# Substitutions in a minibinder against a Streptomyces MarR regulator

The target was a MarR-family DNA-binding transcriptional regulator from Streptomyces.

Target sequence: MSVSEKPAGDAKDADGGEPSPTEDLLYGVLRRLWPLHRTVARAVEHELAGTGMTAGEHALLDALRAEGPCTVPQLARGMGLDRQPVQRWVNHAMELGLVVTAPNPAHRRSSLIRLTDDGTEAIRGVRESEAAELRQRLTDLSAEDVRTTLHVLDRLGEEFRQLADGSRVTPEKTGSCGSSGKSDDNGITPTSSHPVHKGRPAR

Starting binder sequence: SELIEELEEELDEIQEMFLREDPNLRREAQRFYRELERILDELIREGASMEEIDAVDMMMIDLNFMLQMAAILERFFGRRRR

Modelled complex:
């Protein structure tokens, strides 16, 4: 193996030339997504302390706030999760009076999960606290930098969405509550397009 | 809880492996995922608090997100590591 490479040997796989600086920067962006998500989720969990709401319930309420009423299978599919944890969150949120079932006019054998007034107020309050915190802590970020970041993330999302649609047959119907319910073929992978992860568990 | 804190420390170790592109990442993350599955089953059987059950659920979800991201990165950028 190459032991004493030197500069030009760094690309030992050189099977298509060296990556462009843009490719390296894009790789760096993508690799930060999971660690960033973890860091934000921890901060949100800290803010949930004392509210009585668990992180899973926060994710559930936020999904319902963003997408409107959904069935449990739709929630699970849109969130990229097994139904079991989602059903547990729904059951506990019902015990707390934060959600209820409602008739489903599109499917008489299933019920929609819907926020109560208390549930709406609970998630609104948490989201307002999150927004206020961001305004206080991130005053050093310029609008120009943030706008550029949004453009890059939107473009990445669009390209990966197109790759997912163009590279696979979608055998099941979409059941998301207003967003694509596409999940990876792994079967155990979490959703990558669900608003819940965008809102991540709040504290 | 002390259990959740210990599990978070292990997840921190997985994150360090992710960041340094450790070749054992997938194996260790899958092993930790199986450990979390067993812990979750026990917490449910014991009637543990929803707070603990939910924390473990969220860690398992988070690990799956990481595994999916690692696979995507390898699929689209793994050529540079060949």
């Amino acid at each position: 193996m190459s032991v004493s490479e030197k500069p030009a040997g760094d690309a030992k796989d050189a099977d298509g030339g060296e990556p462009s600086p843009t490719e390296d920067l894009l790789y760096g962006v993508l690799r930060r997504l999971w660690p960033l998500h973890r860091t934000v989720a921890r901060a949100v969990e800290h803010e949930l302390a004392g509210t009585g709401m668990t992180a899973g319930e926060h994710a559930l309420l936020d999904a319902l706030r963003a997408e409107g009423p959904c069935t449990v299978p739709q929630l699970a599919r849109g969130m990229g999760l097994d139904r079991q944890p989602v059903q547990r969150w729904v059951n506990h949120a019902m015990e707390l009076g934060l959600v209820v079932t409602a008739p489903n006019p599109a499917h008489r054998r299933s019920s929609l999960i819907r926020l109560t007034d208390d549930g709406t107020e609970a998630i609104r309050g948490v989201r307002e606290s999150e927004a206020a915190e961001l305004r206080q802590r991130l005053t050093d970020l310029s609008a120009e930098d943030v706008r550029t970041t949004l453009h890059v993330l939107d473009r990445l999302g669009e390209e990966f969405r197109q790759l997912a649609d163009g590279s696979r047959v979608t055998p099941e119907k979409t059941g998301s509550c207003g967003s694509s319910g596409k999940s990876d073929d792994n079967g155990i992978t979490p959703t990558s397009s669900h608003p819940v992860h965008k809102g991540r568990p709040a504290r | 809880s002390e259990l959740i804190e210990e599990l978070e420390e292990e997840l921190d170790e997985i994150q360090e492996m992710f960041l340094r592109e450790d070749p054992n990442l997938r194996r260790e993350a899958q092993r930790f995922y199986r450990e979390l599955e067993r812990i979750l089953d026990e917490l449910i059987r014991e009637g543990a608090s929803m707070e603990e059950i939910d924390a473990v659920d969220m860690m398992m979800i988070d690990l799956n997100f990481m595994l999916q991201m690692a696979a995507i990165l390898e699929r689209f950028f793994g050529r540079r590591r060949r």

All structures and outcomes here were computed rather than measured, and real binding may differ.

## The surface around target Trp34 and the start of binder helix 3

The first variant, Glu51Leu + Met66Tyr, altered binder helix 3, where Glu51 had grazed target Thr54 and Met66 had rested against target Trp34. The modelled interface deteriorated, and the starting design remained the reference. Both new residues kept those partners, but the binder shifted and its Asp62 lost a backbone hydrogen bond to Trp34. The rigid tyrosine ring may have fitted less easily than a flexible methionine.

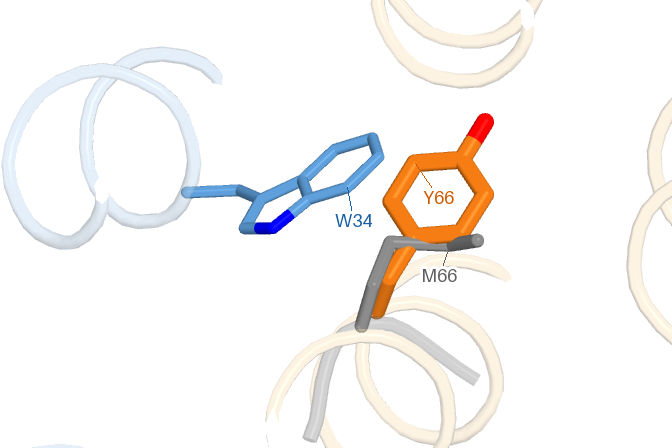
Binder Met66Tyr beside target Trp34, with the old side chain in gray, the new one in orange and the target in blue. Here and below, any dashes link polar atoms that lie close in one sampled model; the text follows the consensus of the predictions, so the two can differ.

Phe18Leu + Phe65Met + Phe76Val replaced three binder rings. Phe18 had lain against target Arg31, Trp34 and Pro35, Phe65 against target Trp34 and His37, and Phe76 against target Phe160 and Leu163. The combination was predicted to impair binding and was discarded. Leu18 no longer engaged Arg31, while Met65 and Val76 made only marginal contact. The smaller side chains probably buried less surface, although the cost of each could not be separated.

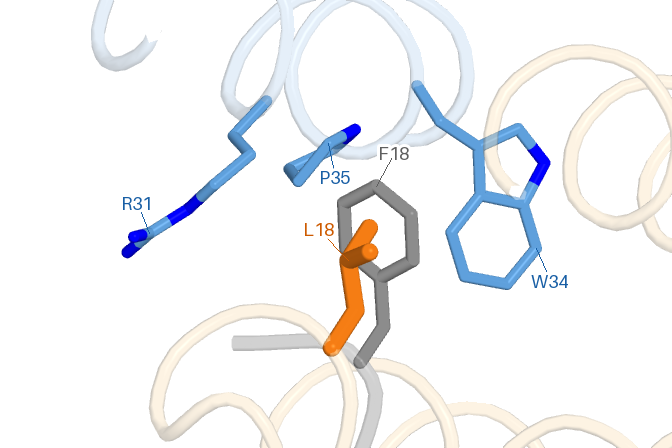
Binder Phe18Leu with target Arg31, Trp34 and Pro35.

In Arg31Lys + Met50Ser, the binder's own Arg31 had lacked a stable partner, whereas Met50 had touched target Arg88 and His92. Predicted binding was essentially unchanged, and the reference stood. Lys31 stayed out of contact and Ser50 retained only His92, suggesting that the methionine's contact with Arg88 contributed little.

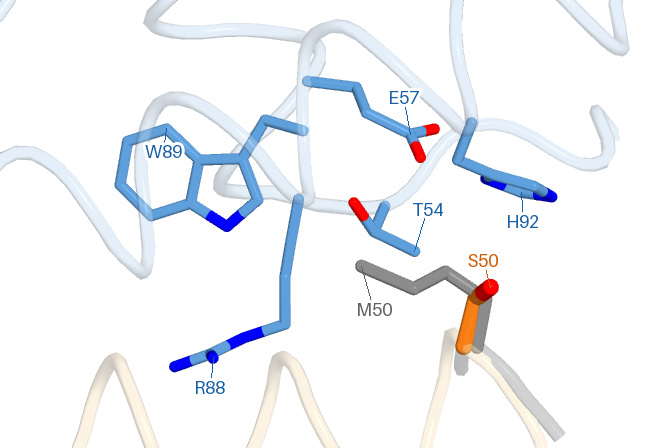
Binder Met50Ser with target Thr54, Glu57, Arg88, Trp89 and His92.

Ile14Leu + Phe18Tyr changed binder helix 1. Ile14 had brushed target Trp34, and Phe18 had covered target Arg31, Trp34 and Pro35. The modelled interface improved, and this variant became the reference. Tyr18 preserved the ring's packing and hydrogen-bonded to the backbone of Arg31, while Leu14 had no lasting contact. A hydroxyl that secures an already seated ring is a plausible explanation, but the binder also moved, and neither substitution was tested alone.

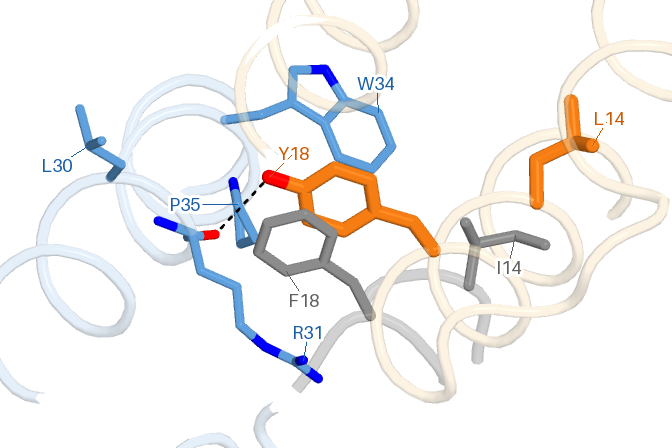
Binder Ile14Leu + Phe18Tyr with target Leu30, Arg31, Trp34 and Pro35.

## The periphery and the contacts near target Arg38

Glu37Lys + Ala55Gln involved binder positions in helices 2 and 3 that had made no persistent contact with the target. The modelled interface neither improved nor deteriorated, and the pair was not retained. Neither new residue found a partner, which probably explains why even a charge reversal was tolerated.

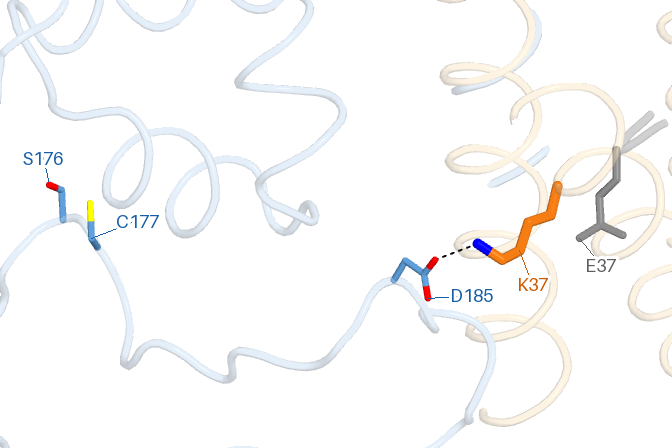
Binder Glu37Lys with target Ser176, Cys177 and Asp185.

The next variant was Gln15Glu + Gln68Ala. Binder Gln15 had leaned on target Trp34 and hydrogen-bonded to target Arg38, while Gln68 had no regular partner in the reference. Predicted binding stayed about level, so the reference was kept. Glu15 formed a salt bridge with Arg38, and Ala68 touched target Pro190. Binder Glu8, however, lost its salt bridge to target Arg42, which may have offset any gain.

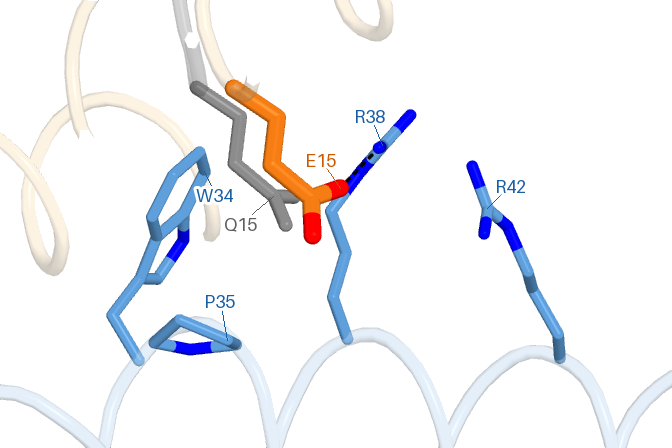
Binder Gln15Glu with target Trp34, Pro35, Arg38 and Arg42.

Leu11Glu + Phe77Thr made two hydrophobic binder positions polar. Leu11 had contacted target Arg38, and Phe77 had spanned target Glu23, Leu26, Tyr27 and Leu30. There was no appreciable effect on predicted binding, and neither substitution was adopted. Glu11 paired with Arg38 as binder Glu8 and Asp62 lost their salt bridges to it, so the arginine apparently just exchanged partners. Thr77 only skimmed Tyr27, but binder Phe76 reached Tyr27 and Leu30, perhaps compensating for the missing ring.

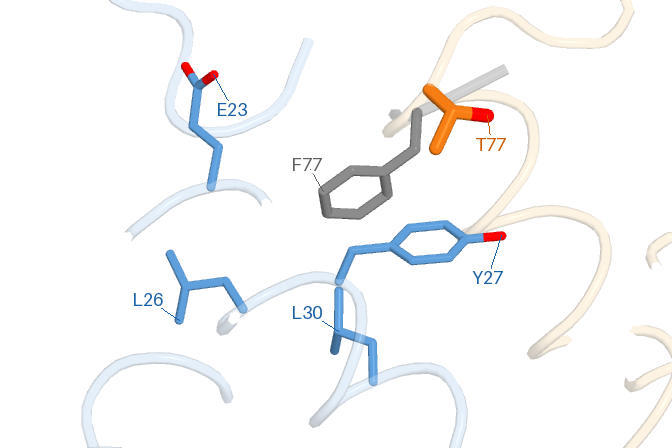
Binder Phe77Thr with target Glu23, Leu26, Tyr27 and Leu30.

In Leu11Ile + Ala71Leu, the binder leucine adjoining target Arg38 became its isomer, and an alanine without target contacts was enlarged. The modelled interface was comparable to that of the reference, which stayed in place. Ile11 still met Arg38 and Leu71 engaged nothing, consistent with a conservative exchange accompanied by bulk that the target did not use.

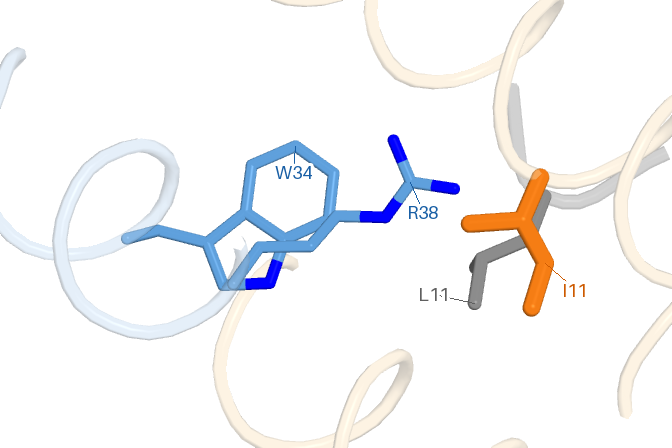
Binder Leu11Ile with target Trp34 and Arg38.

## The target's helical face from Tyr27 to Arg38

Glu21Ile + Met69Arg + Arg75Lys changed a binder loop and helix 3. Glu21 had formed a hydrogen bond with target Tyr27 and a salt bridge with target Arg31, Met69 had nestled against target Leu30 and Leu33, and Arg75 had been free. The modelled interface deteriorated sharply, and the variant was rejected. Ile21 touched Arg31 but could make neither polar interaction, while Arg69 and Lys75 had no stable partners. Losing the loop's polar links and placing a charge beside leucines were both likely costs.

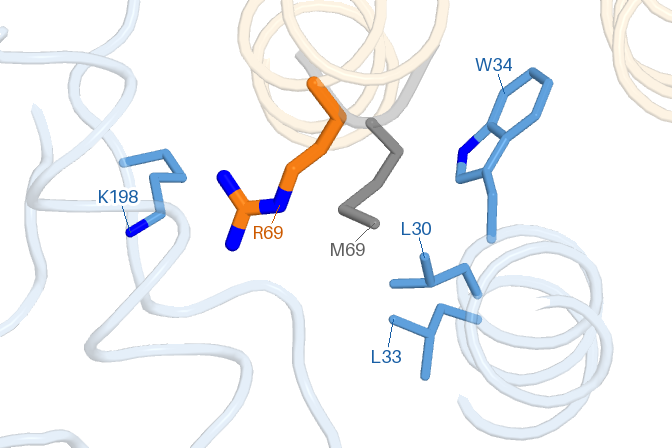
Binder Met69Arg with target Leu30, Leu33, Trp34 and Lys198.

Gln15Glu + Asn24Asp again replaced the binder glutamine that touched target Trp34 and Arg38, now together with a helix 2 residue outside the interface. Binding was predicted to be much the same, and the reference did not change. Glu15 kept Trp34 and formed a salt bridge to Arg38, while Asp24 remained unpaired. Converting this hydrogen bond into a charge pair seemed to offer little.

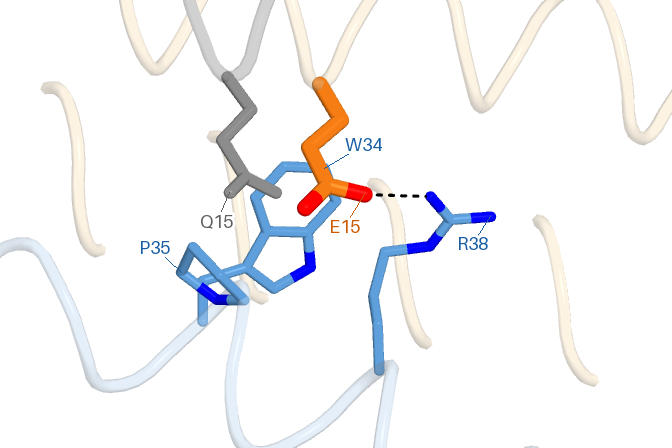
Binder Gln15Glu with target Trp34, Pro35 and Arg38.

Gln15Thr + Met69Trp + Arg80Phe affected the same glutamine, the binder methionine facing target Leu30 and Leu33, and a binder arginine then paired with target Glu23. This set was predicted to impair binding severely and was dropped. Thr15 lost the hydrogen bond to target Arg38, and Phe80 had no partner. Trp69 reached both leucines and target Trp34, but binder Asp62 lost packing and a hydrogen bond with Trp34. The large indole may have disturbed its neighbours, although the polar contacts lost at positions 15 and 80 could also account for the result.

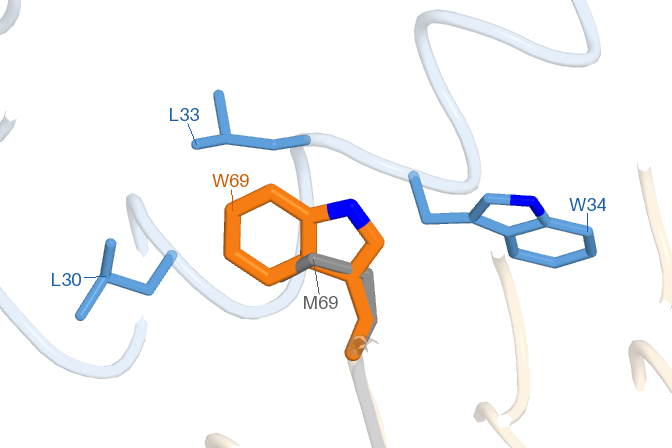
Binder Met69Trp with target Leu30, Leu33 and Trp34, the old binder superimposed on the new pose.

In Gln15Glu + Met66Gly + Gln68Asp, binder Gln15 and Met66 had both adjoined target Trp34, with Gln15 also bonded to target Arg38, while Gln68 had been unengaged. The modelled interface improved, and all three substitutions entered the reference. Glu15 contacted target Trp34 and Pro35 and formed a salt bridge with Arg38. Gly66 scarcely reached Trp34, binder Leu63 now lay against it, and Asp68 had no consistent contact.

Because the earlier variants containing Gln15Glu had been neutral, the gain probably depended on the other substitutions or on the combination. Removing the side chain at position 66 may have let helix 3 settle differently around Trp34, which would also fit the poorer result with tyrosine there.

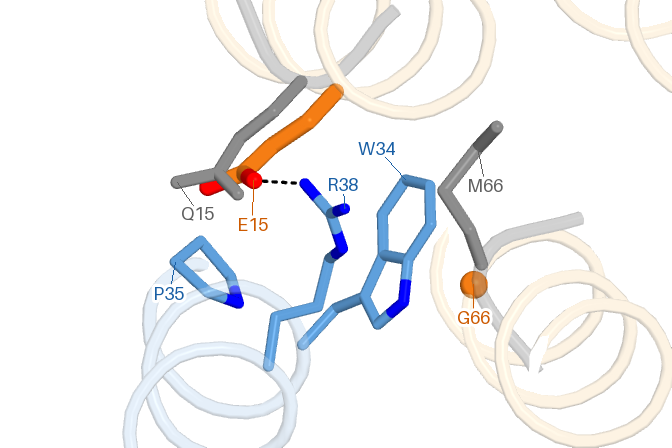
Binder Gln15Glu + Met66Gly with target Trp34, Pro35 and Arg38.

## The middle of binder helix 3 and the charged rim

Arg45Ala + Asn64Lys removed a binder arginine that had sat near the similarly charged target Arg203, and replaced an asparagine in faint contact with target Pro195. Predicted binding held steady, and the pair was not carried forward. Neither new residue engaged the target, and any repulsion relieved near the target's C terminus was probably minor.

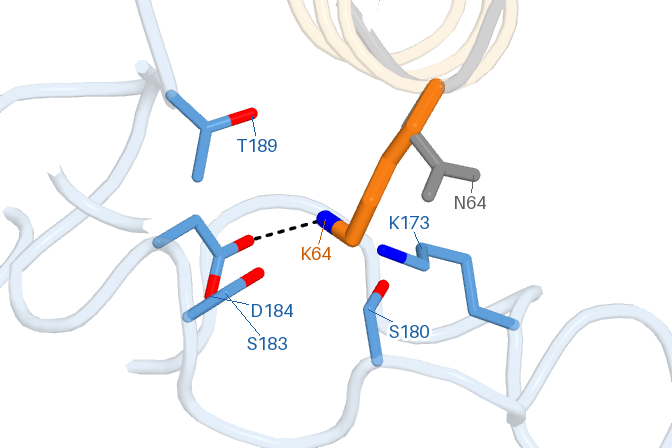
Binder Asn64Lys with target Lys173, Ser180, Ser183, Asp184 and Thr189, the old binder superimposed on the new pose.

Leu14Met + Asp62Tyr followed. Binder Leu14 had lightly touched target Trp34, whereas Asp62 had hydrogen-bonded to target Trp34 and His37 and formed a salt bridge with target Arg38. The modelled interface deteriorated, leaving the reference as it was. Met14 remained marginal. Tyr62 lay against target His37, Arg38 and Ala41, but of the polar interactions only the backbone hydrogen bond to Trp34 survived. Aromatic packing appeared to be a poor replacement for a well-placed carboxylate.

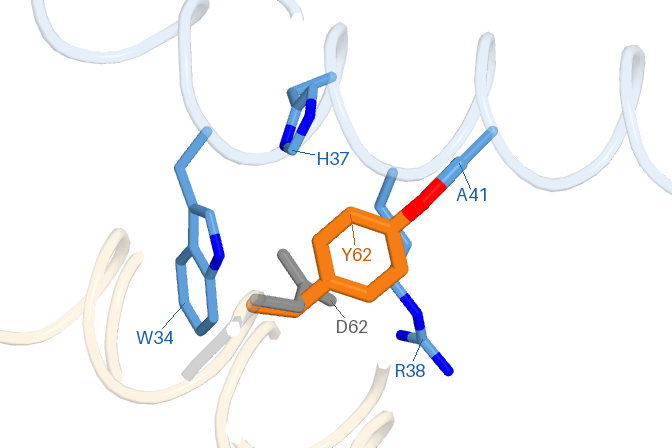
Binder Asp62Tyr with target Trp34, His37, Arg38 and Ala41.

Neither binder residue replaced in Ala55Gln + Arg79Gly had maintained contact with the target. The variant roughly matched the reference in predicted binding and was set aside. The new residues were likewise unengaged. As the binder shifted, its Tyr18 gained a hydrogen bond to the backbone of target Leu30, while its Glu21 and Asp54 lost polar links to target Arg31 and Thr54, respectively, with little apparent net effect.

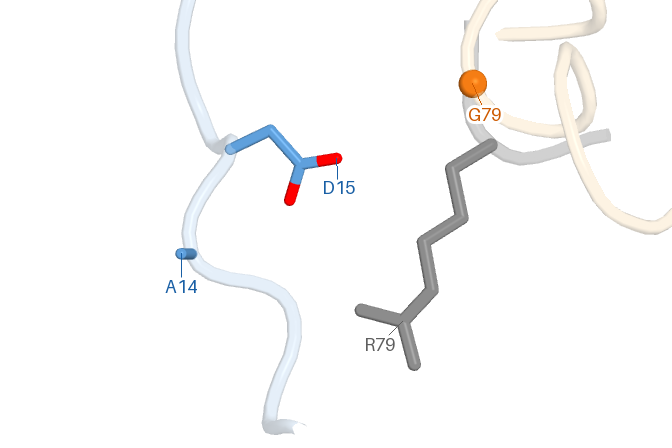
Binder Arg79Gly with target Ala14 and Asp15.

Leu11Trp + Asp68Arg enlarged the binder residue beside target Arg38 and reversed the charge of one that had no fixed partner. Together they were predicted to impair binding greatly, and both were discarded. Trp11 contacted target Trp34 and Arg38, binder Glu15 lost Trp34, and Arg68 stayed unpaired. Crowding by the indole or a longer-range effect of the positive charge was possible, but the contacts did not explain so large a decline.

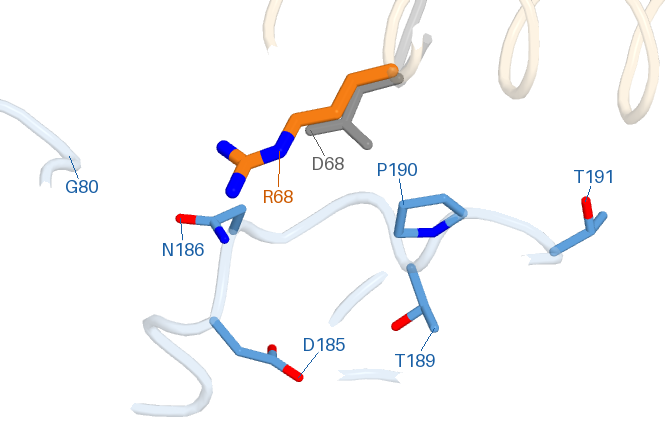
Binder Asp68Arg with target Gly80, Asp185, Asn186, Thr189, Pro190 and Thr191.

In Leu19Asp + Arg45Ala + Arg79Gly, binder Leu19 had touched target Pro35 and made a backbone hydrogen bond to target Arg31. Binder Arg45 had neighboured target Arg203, and Arg79 had been free. The modelled interface was no better or worse, so the reference was retained. Asp19 added a salt bridge to Arg31 but gave up Pro35, and binder Leu63 left target Trp34, suggesting an even trade. Ala45 had no partner, and Gly79 only brushed target Asp15.

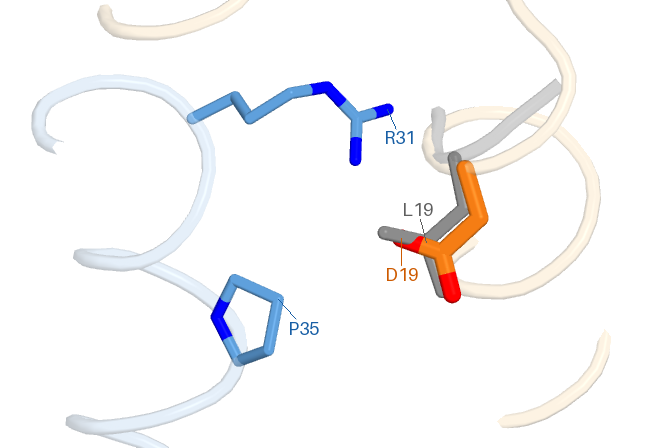
Binder Leu19Asp with target Arg31 and Pro35.

## The interface as a whole

The best design overall carried Ile14Leu + Gln15Glu + Phe18Tyr + Met66Gly + Gln68Asp. Its interface was modelled with confidence, and it was predicted to bind better than the starting design.

Final binder sequence: SELIEELEEELDELEEMYLREDPNLRREAQRFYRELERILDELIREGASMEEIDAVDMMMIDLNFGLDMAAILERFFGRRRR

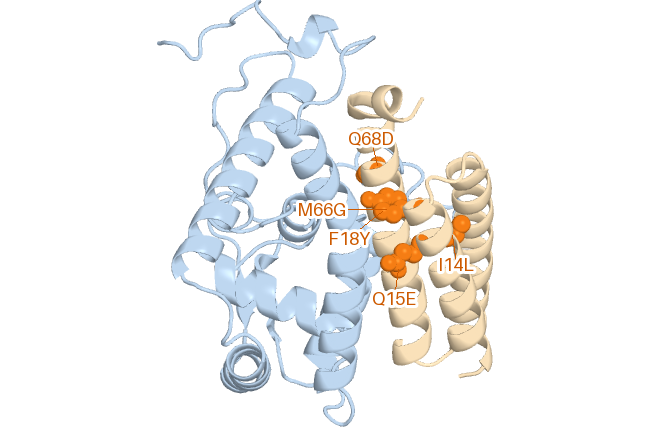
The whole final complex, with the target in pale blue, the binder in pale orange and the side chains that differ from the start as orange spheres.

The predictions favored a binder built around the target's helical face from Tyr27 to Arg38. Binder position 18 suited an aromatic ring over target Arg31, Trp34 and Pro35, preferably a tyrosine able to bond to the backbone. Position 62 suited an aspartate linking target Trp34, His37 and Arg38, with glycine at 66 apparently leaving room nearby. Binder Glu8, Asp12 and Glu15 also surrounded Arg38, though adding acids there was not sufficient for a gain, and binder Glu21 held target Tyr27 and Arg31.

Hydrophobic binder residues Phe65, Met69 and Leu73 covered the same face, while Ile72 and Phe76 met target Phe160. Binder Asp54, Asp57, Met58 and Ile61 engaged the region around target Arg88 and Trp89, but were never varied.

The predictions disfavored bulky rings at binder positions 11, 62, 66 and 69, arginine at 68 or 69, isoleucine at 21, and the joint removal of the rings at 18, 65 and 76. Each of these cautions rests on substitutions made in combination, whereas variants confined to peripheral positions consistently left predicted binding about the same.